The target was RNA 2',3'-cyclic phosphodiesterase from Pseudomonadota.

Target sequence: MSSTAEAAEAGGGRRERLFFALWPEPAVQEALTRLGRRLVRKGGRRLPPEAVHLTLVFLGWVDPATRACLERGAGEVSVPPFELVIDRAGAFPRARVVWVGPGVTPQPLARLEAALREAAARCGLETDTRPFVPHVTLARKAAPVPGGPLPEPVRWPVADFALVRAHLRPGGAEYEVLRRWPLRA

Starting nanobody (VHH) sequence: EVQLVESGGGVVQPGRSLRLSCAASGFTIRSYRMHWVRQAPGKGLEWIGNIFGNGFTDYNPSLKSLVTISRDDSTNTLYLQMNSLRAEDTAIYYCARQAEYLNSGDIEDLDSWGKGTLVTVSS

The two are predicted to dock like this:
């Protein structure tokens, strides 16, 4: 005898570990991982193409009602498409991360991050108040590399942003893009 | 230099409560997102939860009813309160600091770790 209690419990409380991100198309994924191969020649763990991304706002563990609120807020974002020029490399030595990113944050990117942070706040989430420093992690557990300009920048036409789920695993997270929103003025 | 020192571990009976401490030096814990992570014997790392500079906490859903993270800014100390301990809670417990500018929510975002404190739940 199945019961309505089982159905109610199944629908009520599942949380997901979510964040908003720029998730590159395959051509950009390949360009970024080529950079990783050049910058981190030995040691460390280079990220595969399907894992490289630029995090906008980490949301934490999110229930279904809050996810629906976040998706509505994401749909109201009004930021035009822009080109992101990845032209610098660096490291976070204590975290053992090698990264690339823009030397100058494009104003639309800063507006996008701020709009999504505000949408999260309207949905009752607290988000990180540290300065936004856009970057793409290319390798973890890696020795630092000299920071500086890249000889061949990667040009990333940014036309959308994504809601992404992190699946926690030993040795790191796996990611699942749940939904994309086009950028529009 | 950044240092994190956990204390308060030991042998405890099932059903009991235990509070772990993490003394931080070389930085102000209020300025960073701080985490607790554990590793049971023969298992991988399991994230317990974090606390933001403004005091907001976020927890692993499987542990949310059993743990509370708090912070005392005047002593620069992070705490983990654990209740109703079970044998499966036997683990080394670590406090860790989230790296400045990293925000993927991955354990690998943690740039400074303590040495850990062992909690053994045993009759």
């Amino acid at each position: 005898m199945s019961s309505t209690a089982e159905a109610a419990e199944a629908g009520g409380g599942r949380r997901e570990r979510l964040f908003f991100a720029l998730w590159p198309e395959p051509a950009v994924q390949e360009a970024l991982t080529r950079l990783g191969r050049r910058l981190v020649r030995k040691g460390g763990r280079r990220l595969p193409p399907e894992a490289v991304h630029l995090t906008l706002v980490f949301l934490g563990w999110v229930d279904p009602a809050t996810r629906a609120c976040l998706e509505r807020g994401a749909g109201e974002v009004s930021v035009p498409p822009f080109e992101l020029v990845i032209d610098r490399a660096g490291a976070f030595p204590r975290a053992r991360v090698v990264w690339v990113g823009p030397g100058v944050t494009p104003q639309p990117l800063a507006r996008l991050e701020a709009a999504l942070r505000e949408a999260a706040a309207r949905c009752g989430l607290e988000t990180d108040t540290r300065p936004f420093v856009p970057h793409v992690t290319l390798a973890r557990k890696a020795a630092p590399v000299p920071g500086g300009p890249l000889p061949e920048p990667v040009r990333w036409p940014v036309a959308d942003f994504a809601l992404v789920r992190a699946h926690l695993r030993p040795g790191g997270a796996e990611y699942e893009v749940l939904r994309r929103w086009p950028l529009r003025a | 230099e950044v240092q994190l020192v956990e204390s308060g571990g030991g042998v405890v009976q099932p059903g009991r409560s235990l509070r772990l401490s993490c003394a931080a030096s070389g930085f102000t814990i209020r300025s960073y997102r701080m985490h607790w992570v554990r590793q049971a014997p023969g298992k991988g790392l399991e994230w317990i939860g974090n606390i933001f500079g403004n005091g907001f906490t976020d927890y692993n859903p499987s542990l949310k009813s059993l743990v509370t993270i708090s912070r005392d800014d005047s002593t620069n100390t992070l705490y983990l309160q654990m209740n109703s301990l079970r044998a499966e809670d036997t683990a080394i417990y670590y406090c860790a600091r989230q790296a400045e500018y990293l925000n993927s929510g991955d354990i690998e975002d943690l740039d400074s770790w303590g040495k850990g404190t062992l909690v053994t739940v045993s009759s």

All structures and binding effects here were predicted from computer models, not measured.

## Candidate 1: position 108

The edit was E to D at position 108, in the binder's CDR3 loop (numbering runs sequentially along each chain). It gave a large predicted loss. E108 had formed salt bridges with target R45 and R140, and with D108 the binder could not be placed reliably. Aspartate keeps the charge but is one carbon shorter, which suggested that reach mattered here.

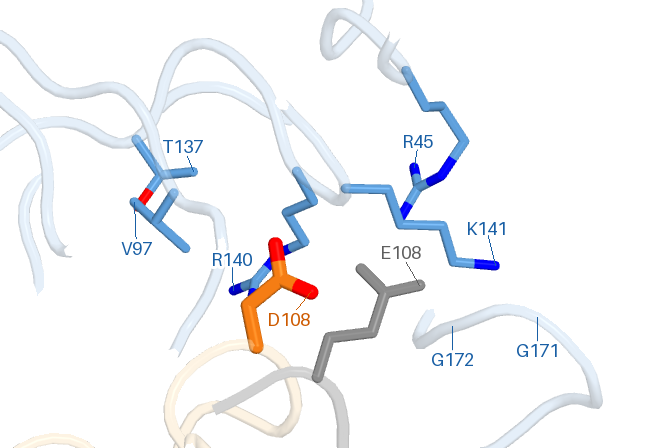
E to D at position 108, overlaid on the earlier pose near target R45, R140 and K141, with the old side chain gray, the new one orange and target residues blue. Only one of the repeated predictions is pictured each time, with dashes for its possible hydrogen bonds; the text follows the consensus of the predictions, so the two can differ.

## Candidate 2: position 52

In CDR2, F to Y at position 52 was predicted to be tolerated, with no real change. F52 had rested against target T127 and D128, while Y52 rested against T127 alone. The added hydroxyl found no hydrogen bond to the target, and the edit was not kept.

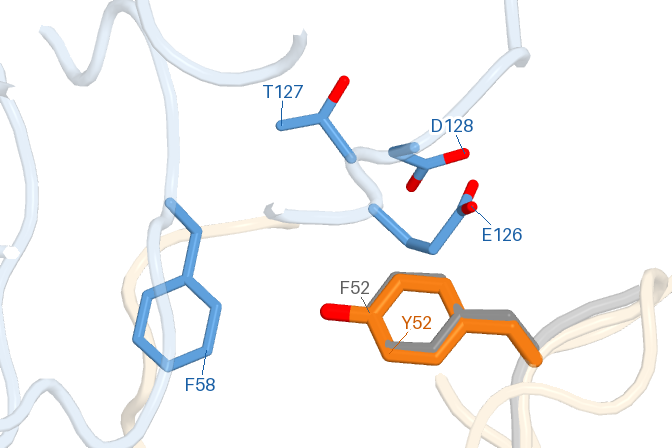
F to Y at position 52, beside target F58, E126, T127 and D128.

## Candidate 3: positions 33 and 108

This candidate paired R to W at position 33, in CDR1, with E to Y at position 108. The calculation strongly disfavored it. The edits removed the charges behind binder R33's salt bridge to target D128 and binder E108's bridges to target R45 and R140, and no dependable binding geometry emerged. Position 108 had already proved sensitive, but either edit could have contributed.

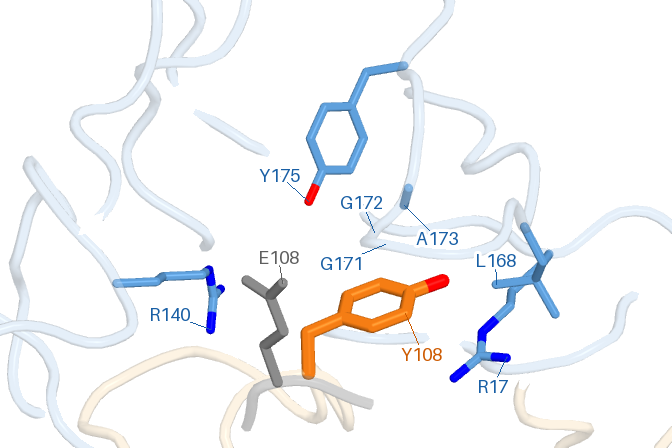
E to Y at position 108, overlaid on the earlier pose near target R17, R140 and Y175.

## Candidate 4: positions 33 and 103

R to W at position 33 returned, this time with N to R at position 103 in CDR3. The result was a large predicted gain, and this became the best design so far.

Binder R33 had paired with target D128 but also sat near the like charge of target R130. W33 hydrogen-bonded to D128 without that repulsion. Binder N103 had only grazed target T55 and F58, whereas R103 formed a salt bridge with target E113, hydrogen-bonded to the backbone of R130 and lay against F132, though it also approached the target's positive R117. Elsewhere, binder E100 gained a backbone hydrogen bond to target R130, and binder N54 lost its bond to target E126.

Both edits made chemical sense, but neither was tested alone. Since W33 was accommodated here, Y108 looked the likelier problem in the previous candidate.

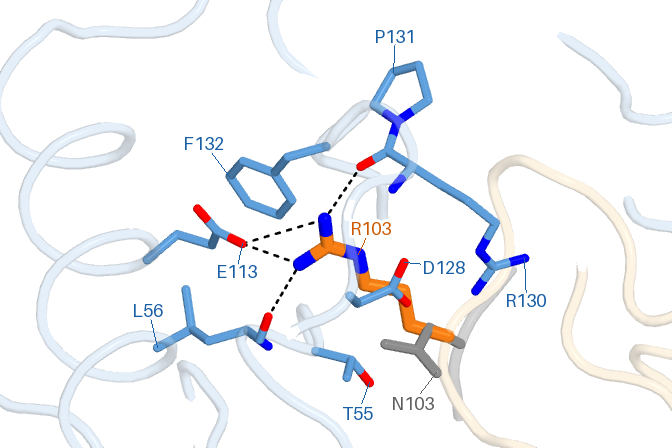
N to R at position 103, among target E113, D128, R130 and F132.

## Candidate 5: position 56

The predicted effect of F to Y at position 56, in CDR2, was positive. Both rings lay against target L125 and E126, so the contacts did not explain the difference. Y56 joined W33 and R103 in the best design so far.

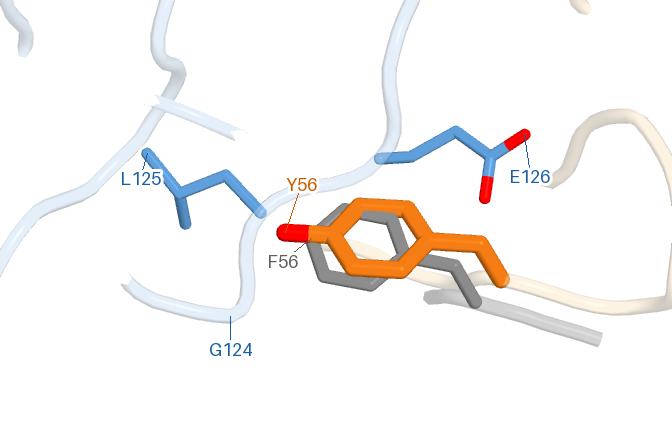
F to Y at position 56, next to target G124, L125 and E126.

## Candidate 6: position 104

S to Y at position 104, in CDR3, was predicted to be very damaging. The serine had made only glancing contact with target R17, F58 and R140. Tyrosine hydrogen-bonded to R17 and pressed against F58, but the binder shifted, and its W33, Y56 and Y101 lost their packing against target E126, L125 and P131, respectively. The larger side chain apparently won local contacts at the expense of the wider fit.

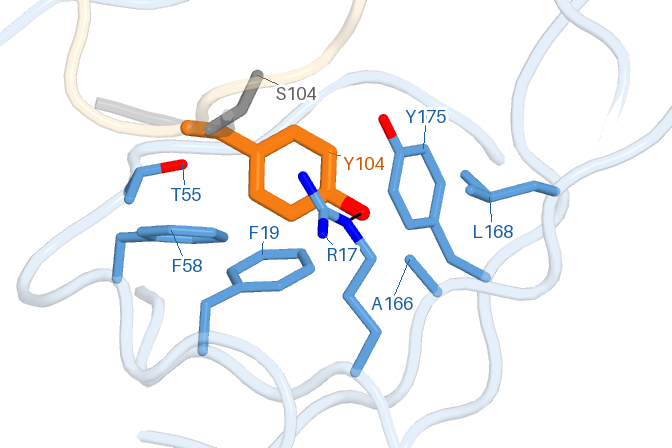
S to Y at position 104, with target R17, F19, T55 and F58.

## Candidate 7: positions 101 and 103

Two CDR3 edits came together, Y to G at position 101 and R to Q at position 103, and produced a large predicted loss. In the best design so far, Y101 covered target F92, P131 and V133. Binder R103 formed salt bridges with target E113 and D128 and hydrogen-bonded to the target backbone at L56 and R130. With both ring and charge gone, the model gave no trustworthy complex, and the edits' shares could not be separated.

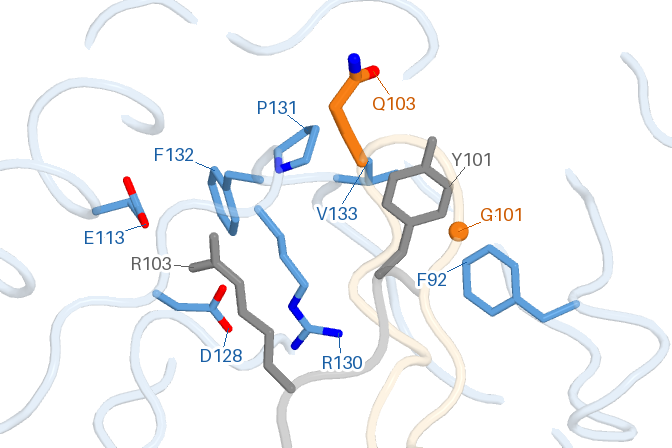
Y to G at position 101 and R to Q at position 103, overlaid on the earlier pose near target F92, E113, D128 and V133.

## Candidate 8: position 58

The calculation heavily disfavored D to M at position 58, in CDR2. D58 had touched target W61 and hydrogen-bonded to its backbone, while methionine leaned on target G60 instead. Binder W33, Y56 and Y101 also lost some packing, so the aspartate's hydrogen bond may have helped seat the binder as a whole.

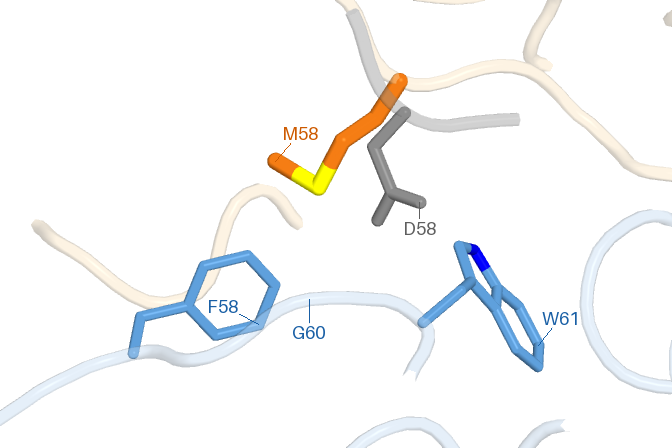
D to M at position 58, beside target F58, G60 and W61.

## Candidate 9: position 102

Next came L to E at position 102, in CDR3, and its predicted effect was sharply negative. L102 had nestled against target F92 and H135 while its backbone bonded to target R130. The glutamate variant had no reliable pose, plausibly because burying a charge among those rings means giving up favorable contact with water.

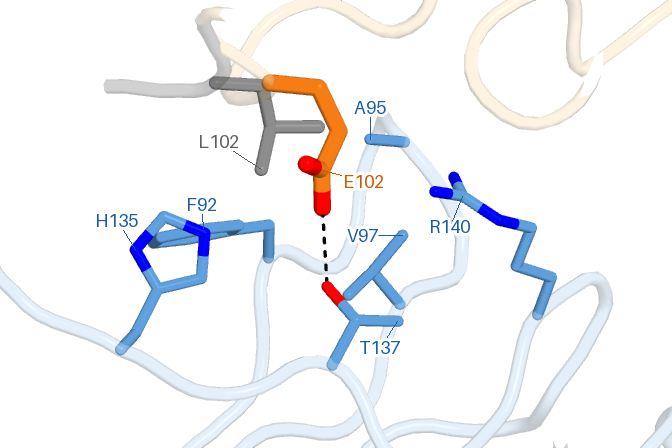
L to E at position 102, among target F92, V97 and H135.

## Candidate 10: position 101

Y to V at position 101 brought a large predicted loss. The tyrosine had spanned target F92, P131 and V133, and with valine the binder's placement became uncertain. Valine is hydrophobic, but it was probably too short to cover the same surface.

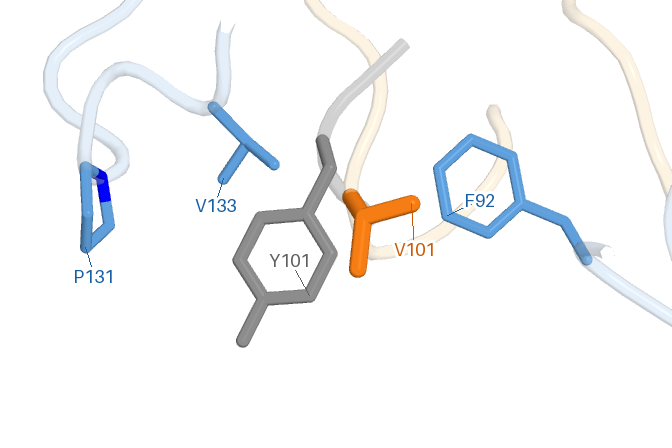
Y to V at position 101, facing target F92, P131 and V133.

## Candidate 11: positions 103 and 112

R to W at position 103 and S to D at position 112, both in CDR3, were together predicted to be highly damaging. Tryptophan could not reproduce the arginine's salt bridges to target E113 and D128. Binder S112 had hydrogen-bonded to target R94, which an aspartate might also do, but there was no convincing complex in which to check. Neither edit could be blamed alone.

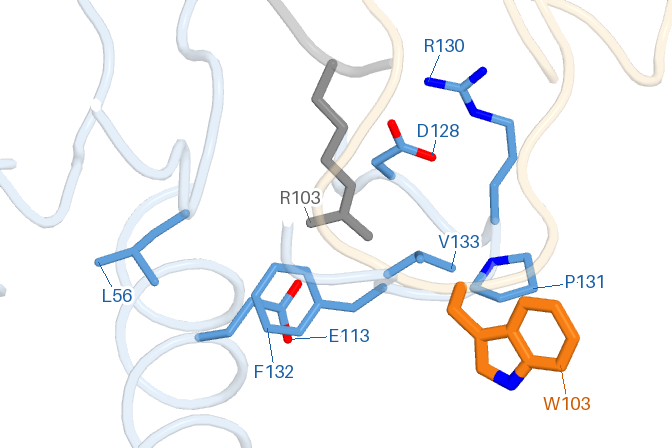
R to W at position 103, overlaid on the earlier pose near target E113, D128 and F132.

## Candidate 12: position 103

On its own, R to Y at position 103 was strongly disfavored by the calculation. Arginine had combined packing against target F132 with salt bridges and backbone hydrogen bonds, and the tyrosine variant found no well-defined binding mode. An aromatic ring seemed a poor substitute for a positive charge near target E113 and D128.

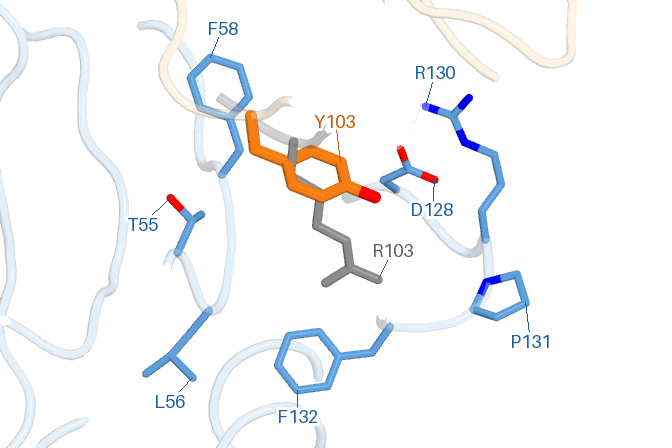
R to Y at position 103, with target L56, D128, R130 and F132.

## Candidate 13: positions 58 and 112

This candidate combined D to I at position 58 with S to E at position 112, for a large predicted loss. Isoleucine's side chain cannot make the hydrogen bond that D58 made to the backbone of target W61, and glutamate replaced the serine that bonded to target R94. The modelled complex was too uncertain to interpret. The earlier methionine result made position 58 a suspect without clearing position 112.

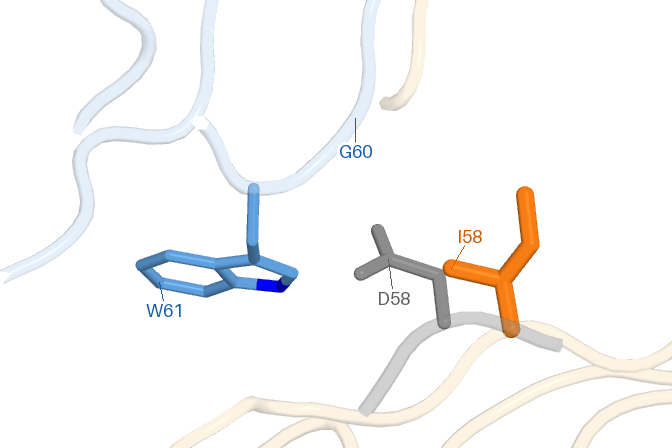
D to I at position 58, next to target G60 and W61.

## Candidate 14: position 59

For Y to V at position 59, in CDR2, the predicted effect was essentially neutral. Both residues only brushed target W61, so there was presumably little to lose, unlike at position 101, where the same edit had removed a well-packed ring. The best design so far kept Y59.

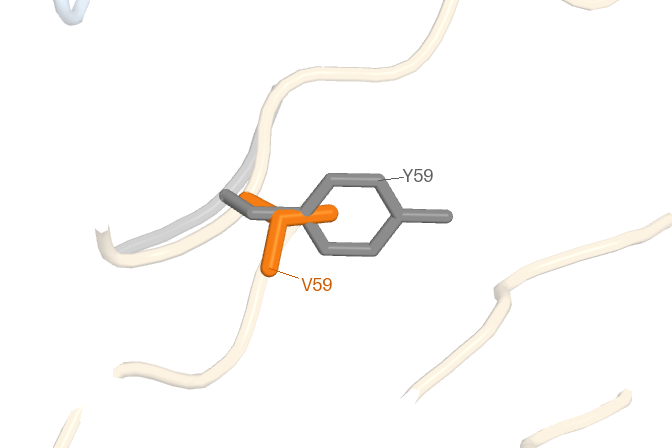
Y to V at position 59, with no target residue close enough to draw.

## Candidate 15: position 103

R to Q at position 103, now without a companion edit, was predicted to be severely damaging. Glutamine can donate hydrogen bonds, but it lacks the length and charge that arginine brought to target E113 and D128, and no credible pose resulted. This edit could therefore have accounted for candidate 7's loss even with Y101 intact.

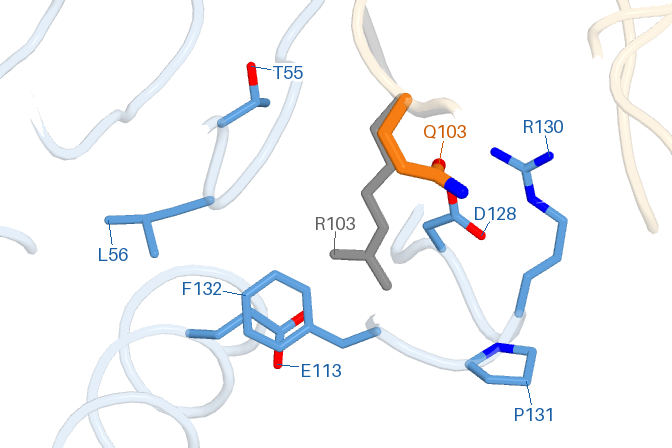
R to Q at position 103, overlaid on the earlier pose near target L56, E113, D128 and R130.

## Candidate 16: position 56

Y to R at position 56 was predicted to be advantageous and was carried forward. Tyrosine had simply rested on target L125 and E126. Arginine kept the L125 contact and added hydrogen bonds to the target backbone at L59 and E126, likely because its long stem could pack while its tip reached carbonyl oxygens.

Other contacts adjusted too. Binder W33 traded packing against target E126 for F58, D128 and R130. Binder F52 lost contact with target E126, and binder R103 lost its bond to the backbone of target R130, so the gain may not have been purely local.

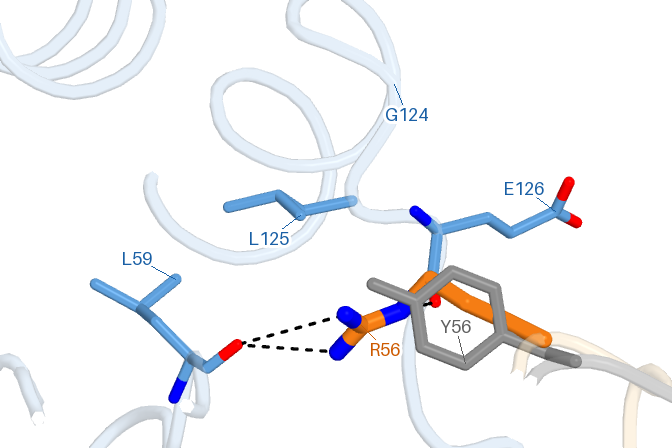
Y to R at position 56, beside target L59, L125 and E126.

## Candidate 17: positions 33 and 56

W to G at position 33 was combined with R to F at position 56, and the predicted effect was strongly negative. Glycine made no lasting target contact where W33 had engaged target F58, D128 and R130. Binder F56 touched target E126 but could not make arginine's hydrogen bonds. Binder F52 and N54 lost contacts as well, and new hydrogen bonds from binder R103 and S104 evidently did not compensate. How the loss divided between the edits was unresolved, and neither was kept.

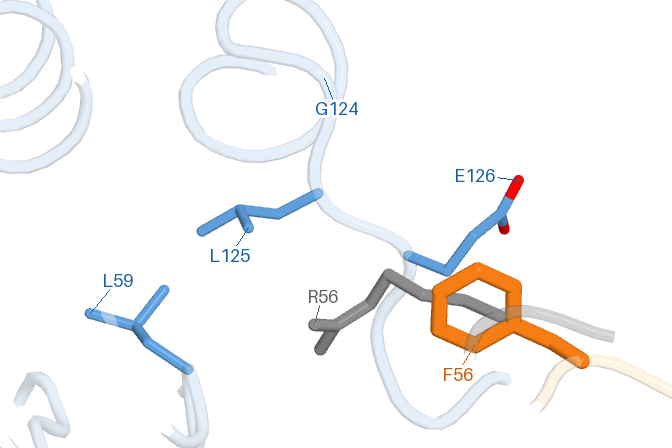
R to F at position 56, near target L59, L125 and E126.

## What the predictions favored

The best design overall was candidate 16, a large predicted gain over the start, with a confidently modelled interface. It carried R to W at position 33, F to R at position 56 (by way of tyrosine) and N to R at position 103.

Final sequence: EVQLVESGGGVVQPGRSLRLSCAASGFTIRSYWMHWVRQAPGKGLEWIGNIFGNGRTDYNPSLKSLVTISRDDSTNTLYLQMNSLRAEDTAIYYCARQAEYLRSGDIEDLDSWGKGTLVTVSS

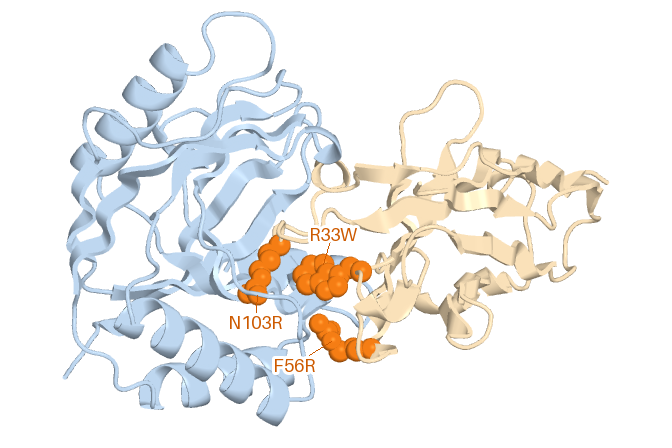
The whole final complex, with the target pale blue, the binder pale orange and the side chains that differ from the start as orange spheres.

The predictions favored a CDR3 that matched several kinds of target surface. A broad aromatic side chain at binder position 101 and a hydrophobic one at 102 covered the patch around target F92. Arginine at 103 reached target E113, and glutamine and tyrosine were both far poorer there. Glutamate at 108 met the target's basic R45, R140 and K141, where even aspartate was strongly disfavored.

Outside CDR3, the favored design had tryptophan at 33, packing and hydrogen-bonding at target D128, although its contribution was never isolated. In CDR2, the calculation preferred side chains that bonded to the target's backbone: arginine at 56 for target L59 and E126, and aspartate at 58 for target W61. Binder positions 52 and 59 tolerated the edits tried, without benefit.

The predictions argued against shrinking binder residues 101 or 108, putting an acid at 102, removing the positive charge at 103 or making 58 hydrophobic. They also favored keeping 104 small, since a bulky ring there made new contacts but shifted the binder and weakened predicted binding.